Designing a minibinder against a rubrerythrin domain

The surface this binder covers is a stretch of helices and loops where acidic side chains lie among aromatic rings and a few basic residues. It belongs to a rubrerythrin diiron-binding domain-containing protein from the DPANN group. All structures and outcomes here are computed predictions, untested by experiment.

Target sequence: MDLKEALKVALEMEQKGHKIYKDAAERTANPHVRETFNYLADQEIHHITEIEDYIASESPVQELKGDTQTQVQDFFTTTTQKFKEKTALAEDDVKAYETGMDLERKGYAFYKQQYEQATGEEAKKFFDFLMHQENAHYELLEKDYEYLSDTIGFFGKEEEHMFEGG

Starting 70-residue binder: MSEEKLEAFLEELRRLVDEPKNVKEARKIFNKAARKHFRPDGPSTKERKELFRSWLEYIRLQRLRRRRRQ

This is the structural model for those sequences.
Amino acid sequence: MDLKEALKVALEMEQKGHKIYKDAAERTANPHVRETFNYLADQEIHHITEIEDYIASESPVQELKGDTQTQVQDFFTTTTQKFKEKTALAEDDVKAYETGMDLERKGYAFYKQQYEQATGEEAKKFFDFLMHQENAHYELLEKDYEYLSDTIGFFGKEEEHMFEGG
Amino acid sequence: MSEEKLEAFLEELRRLVDEPKNVKEARKIFNKAARKHFRPDGPSTKERKELFRSWLEYIRLQRLRRRRRQ
């Protein structure tokens, strides 16, 4: 796959992710979930802009800066402090987290492949940046999911029964 | 997904069979092990659910074996 085709696929993936996160944020009754998915939707917009600029100029125009892992960790810490009283996850929220984690996993795999195949230093740096962004977003979703799933009723009755015989 | 990573992950879960006291604790242990072995090139959420349920069944069978030995 050449670079222009790879950037077009990347754009479509990020647009799909944006729609999924935005729709989930608008649908949820859980304010913690809404804040997380609005954050991720905004991140997808930044990625869309960066990819569109790359396509238009035939080179990345932004300096790829920042410690994404630290930014995501700061967001998680802030959000959990803001919403100290956990609201139970609704079933639709659980599905949205699982869909989001699968999207970030697929995005990571795609950007890793493009990084490995890239022949130019600019393309390698760009895909490496997006790959690290996807990893950080996956961790946010996983940590949020785990944090919020401590509420009673998150696990199905069948899973809970596996410990009752003891 | 890497077969080597999957095998290492499953071996770790087998070593941790006696740790969890409830489903919530089992989930936390499972997720910690998954984060150690996969990033995020590991199993899909559907596959993670199946692996988790399989591990819970393994734990349950170990507890049943202990009761029968007593």

The binder meets the target through its second and third helices and neighbouring loops. Each variant makes replacements in the parent, the best binder so far, and only improvements are carried forward.

What happens with R48K and F52D in the third helix? The variant is a poorer predicted binder, with no reliable placement on the target. The parent's R48 hydrogen-bonds to target Y138 and forms a salt bridge with E142, while its F52 has no steady contact. An added carboxylate may suit this acidic surface badly, but neither replacement is isolated.

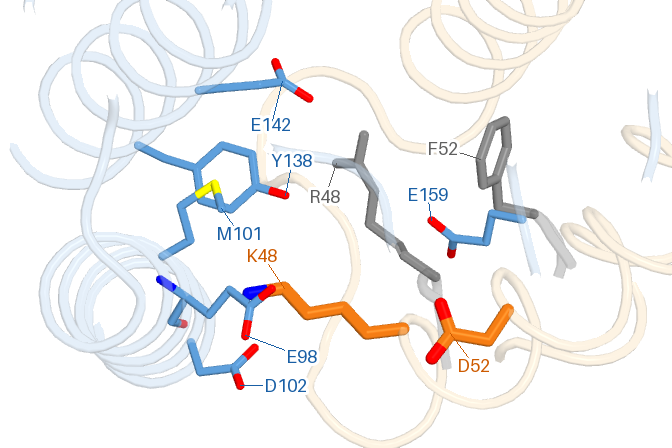
F52D and R48K overlaid on the parent's pose near target Y138, E142 and E159, with old side chains gray, new ones orange and target residues blue. Only one of the repeated predictions is pictured each time, with dashes for its possible hydrogen bonds; only those that persist from model to model count as bonds in the text.

How do K28N, D41F and L56M fare? The modelled interaction gets weaker, and the binder's position becomes uncertain. In the parent, K28 pairs with target D150, D41 rests against target Y108, and L56 lies on target E159, M162 and F163. Any of these separate sites could be responsible.

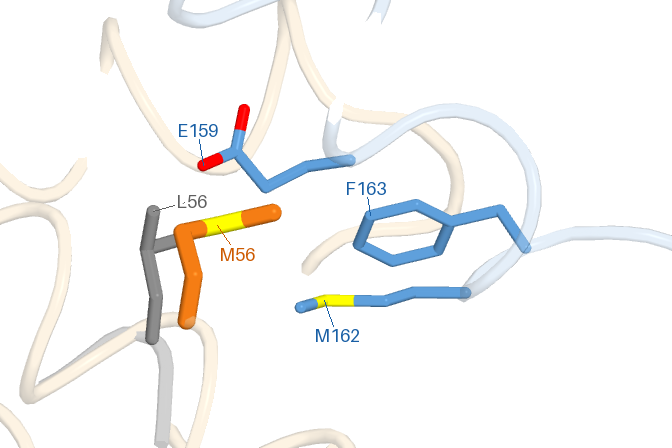
L56M beside target E159, M162 and F163.

What follows from N22W, K24E and R60W? They give a poorer predicted binder without a dependable docking arrangement. Originally N22 grazes target F163, K24 lies against target D150 and F155, and R60 meets target M162. Glutamate may repel D150, or the tryptophans may be too bulky.

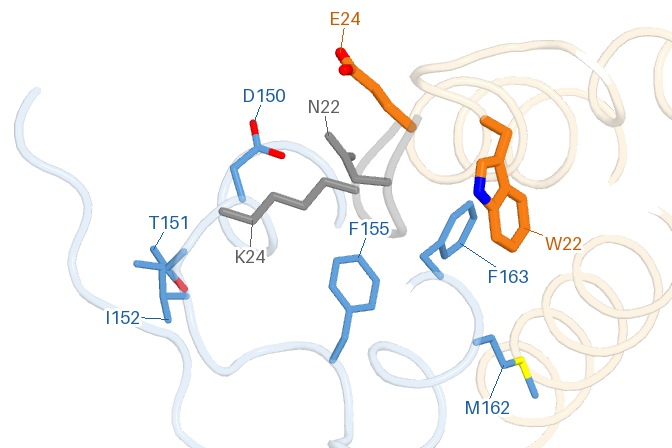
K24E and N22W overlaid on the parent's pose near target D150, F155 and F163.

Do N31V, S44T and Q70R make a difference? Predicted binding stays about the same. Valine gives up N31's hydrogen bond to target E146 and packs against target E142, where binder R35 loses its packing. T44 sits more closely against target R105 than serine does, and position 70 still has no steady partner. Gains and losses may cancel.

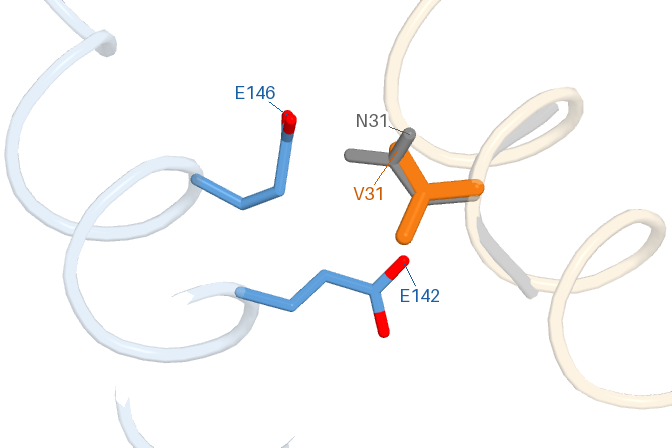
N31V beside target E142 and E146.

What do R35K and R39Y do? They weaken the modelled interaction, leaving no trustworthy pose. The parent's R35 forms a salt bridge with target E142, and its R39 brushes target Y108, N135 and E139. Lysine's shorter reach, or the loss of a positive charge near E139, may be the cost.

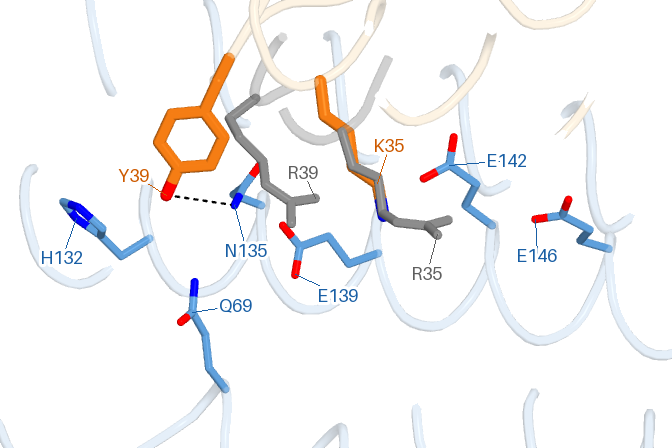
R39Y and R35K near target N135, E139 and E142.

How does the binder respond to R53T and R60Q? Its predicted binding is essentially unchanged. Threonine loses R53's salt bridge to target E159, glutamine preserves the contact with target M162, and binder N31 gains packing against target E142. That salt bridge appears dispensable here.

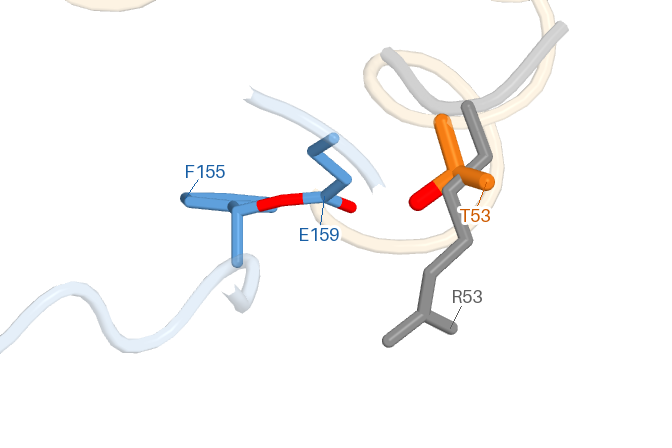
R53T beside target F155 and E159.

What comes of K24S and N31Y in the second helix? The modelled interaction holds level. Serine trades K24's packing for a hydrogen bond to target D150, and position 31 switches from target E146 to E142. Packing is gained elsewhere on target Y138 and K143 but lost on F155 and F163, suggesting an even exchange.

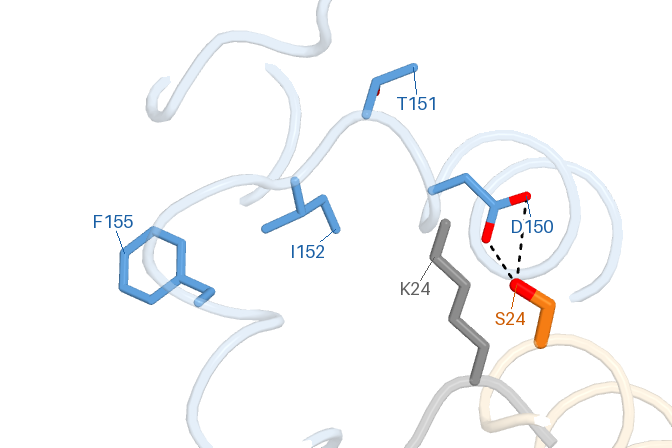
K24S beside target D150 and F155.

Where do V23P and R48Q leave the design? It is about as good a predicted binder as the parent. V23 touches target F155, E159, E160 and F163, whereas proline here keeps only F163. Glutamine loses R48's bonds to target Y138 and E142. New loop contacts, from binder R39 to target Y138 and binder G42 to target R105, may compensate.

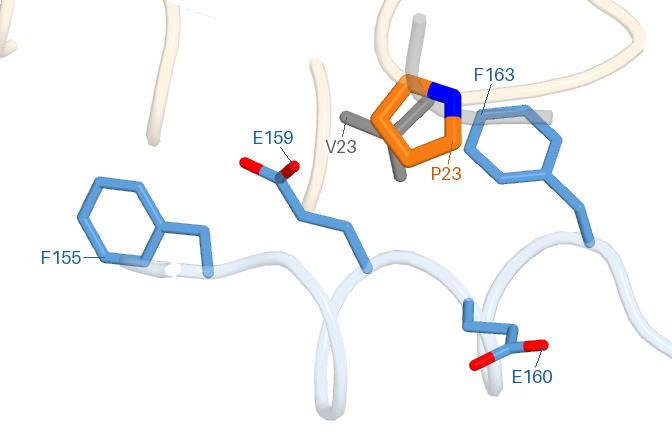
V23P among target F155, E159, E160 and F163.

What is the effect of P40F and T45N? The result is a poorer predicted binder that cannot be placed with confidence. The parent's P40 nestles among target R105, Y108, N135 and Y138, while its T45 touches target E98 and M101 and hydrogen-bonds to D102. Phenylalanine may crowd proline's site or reshape the loop, and asparagine may pack less well than branched threonine.

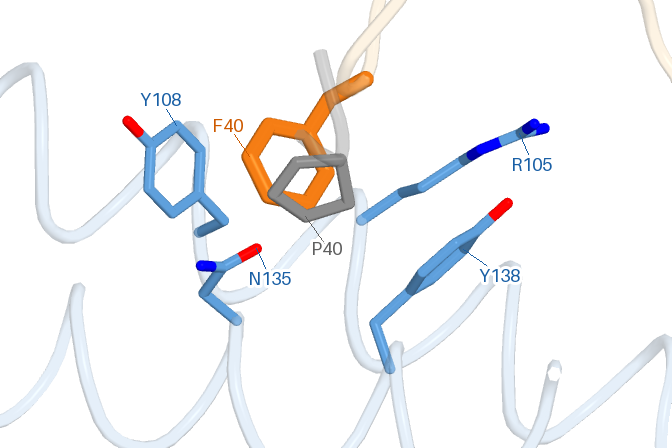
P40F among target R105, Y108, N135 and Y138.

How do P20I, N22M and R39Q, all in loops, turn out? The modelled interaction is weaker, and its geometry is unclear. Of the original residues, only P20 packs firmly, against target F163. Losing the charge at position 39 might matter, but the contacts do not explain the result.

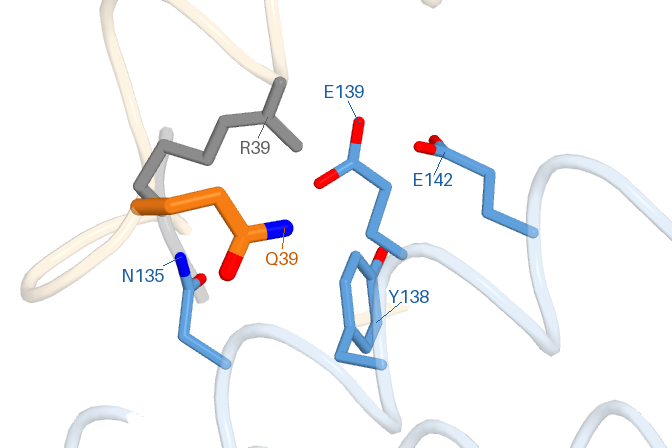
R39Q near target N135, Y138, E139 and E142.

Does A34F alone change anything? Predicted binding hardly moves. The alanine, in the second helix, has no steady target contact, and the larger ring only grazes target Y138, probably burying too little surface to matter.

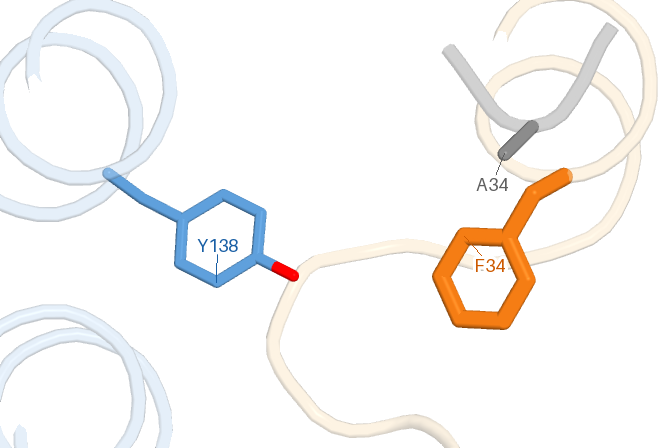
A34F beside target Y138.

What about R39D, R48G and F52L? This variant is a poorer predicted binder, with no settled pose. Aspartate brings negative charge near target E139. Glycine removes the side chain that bonds to target Y138 and E142 and may loosen the helix. Binder F52 could also have a structural role, though these effects cannot be separated.

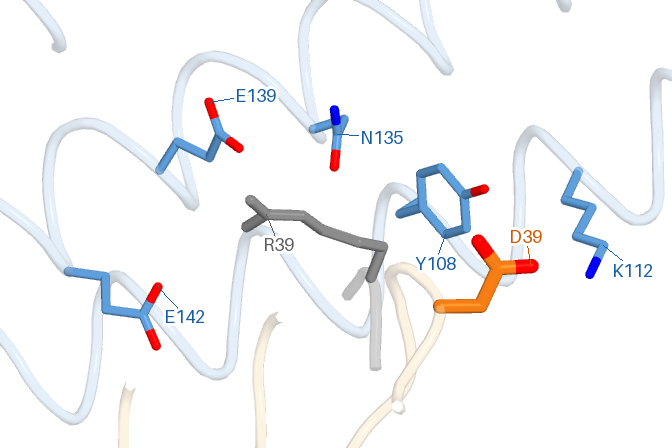
R39D overlaid on the parent's pose near target Y108, N135 and E139.

How does P20A compare with the parent? The modelled interaction is about equally strong. Alanine keeps proline's contact with target F163, and binder R63 now reaches that ring too. Proline's rigidity seems unnecessary at this position.

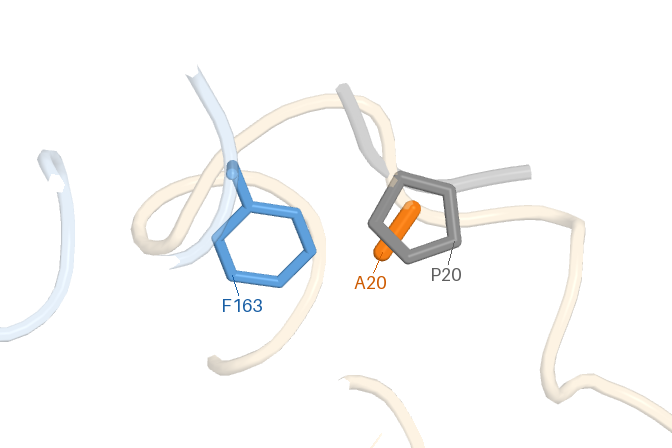
P20A beside target F163.

What happens with K24H and T45V? The variant is a better predicted binder and becomes the parent. Histidine adds a hydrogen bond to target D150 while losing lysine's packing on F155. Valine keeps threonine's contacts with target E98 and M101 without the hydrogen bonds to D102, and the backbone of binder G42 gains one to target R105. A nonpolar side chain of threonine's shape may suit the methionine, but either replacement could supply the gain.

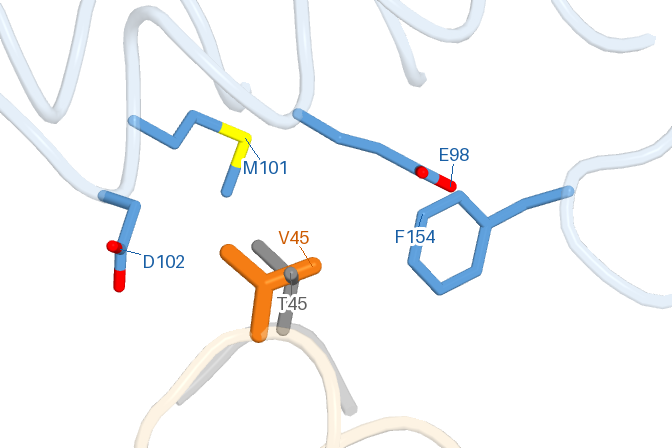
T45V near target E98, M101, D102 and F154.

How do V23P and S44T fare in this parent? The modelled interaction gets stronger, and both are kept. Proline retains valine's contacts with target E159, E160 and F163 and adds F155, while threonine firms up a glancing contact with target R105. Binder H24 loses its hydrogen bond to target D150, and binder A26 leaves target F163. Both replacements appear earlier in neutral variants, so their value seems to depend on the surrounding sequence.

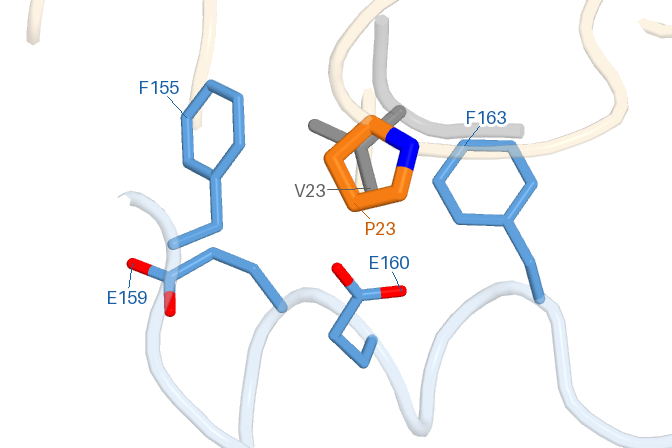
V23P beside target F155, E159, E160 and F163.

What follows from N22T and P23Q? They make a far poorer predicted binder. Glutamine meets target E158 in place of proline's whole patch, and position 22 shifts its light touch from target F163 to E159. Binder R53 and L56 also lose target E159, and binder R67 loses target G165. A compact nonpolar residue at 23 may help seat this entire region, although N22T could share the blame.

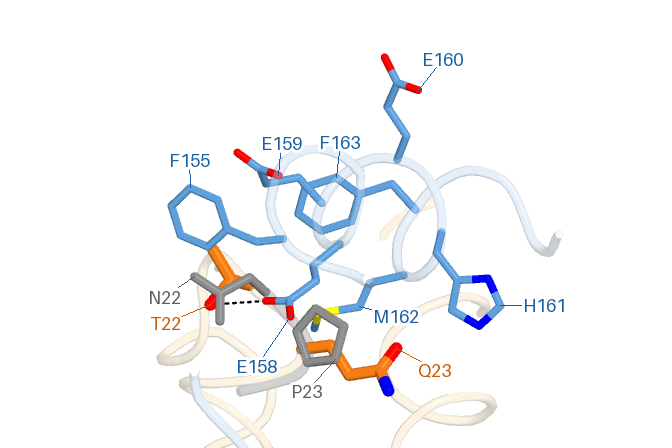
P23Q and N22T near target F155, E158, E159 and F163.

Does R39K alone change anything? It strengthens the modelled interaction and is carried forward. Arginine and lysine both lie against target Y108 and both are positive, so the contacts leave the gain unexplained.

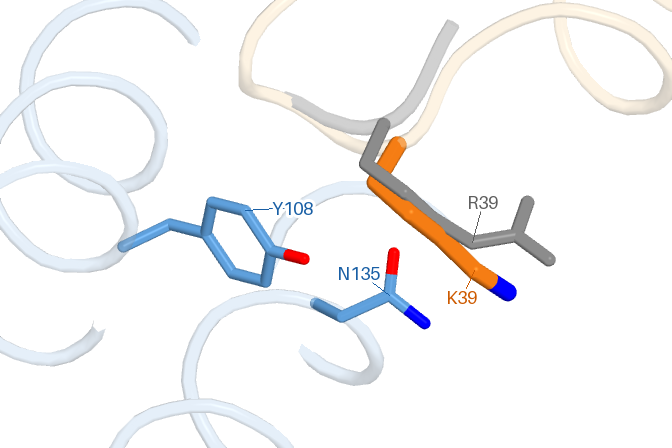
R39K beside target Y108 and N135.

What comes of P43A, R63K and R66K? Together they yield a better predicted binder and are kept. K63 packs against target F163, which arginine only skims, while position 43 still grazes target R105 and position 66 has no steady partner. Elsewhere, binder H24, D41 and R48 gain contacts with target S149, A109 and Y138 respectively, and binder R27 and V45 lose hydrogen bonds. A close approach of like charges between binder R35 and target K143 also eases, which may help. No single replacement can be credited.

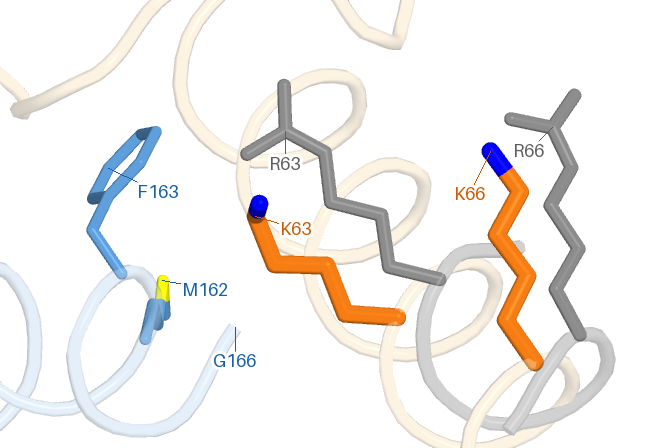
R63K and R66K near target M162, F163 and G166.

This last variant is the best overall and a far better predicted binder than the start, with a confidently modelled interface. It carries V23P, K24H, R39K, P43A, S44T, T45V, R63K and R66K.

Final sequence: MSEEKLEAFLEELRRLVDEPKNPHEARKIFNKAARKHFKPDGATVKERKELFRSWLEYIRLQKLRKRRRQ

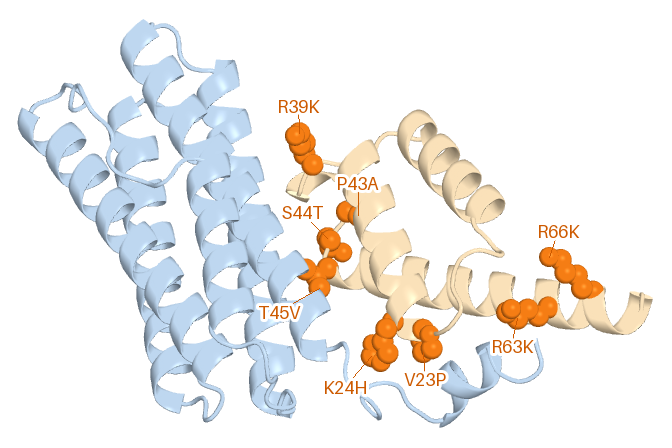
The final complex, with the target pale blue, the binder pale orange and side chains that differ from the start as orange spheres.

The predictions favor a binder that covers target F155, M162 and F163 with nonpolar groups: compact proline or valine at 23, supported by L56, I59 and the aliphatic stem of K63. Across the interface, they favor binder P40 against target Y108 and Y138, lysine at 39, and small branched residues at 44 and 45 against target R105 and M101. Between these patches, the best design offers hydrogen bonds and positive charge, with binder H24 and K28 at target D150, N31 at target E146, R35 at target E142 and R48 at target Y138.

The predictions disfavor variants with glutamine at 23, a bulky ring at 40, no positive charge at 39, or new acidic residues at 24 or 52. Each of these warnings comes from combined replacements, so it marks a likely risk whose individual cost is unknown.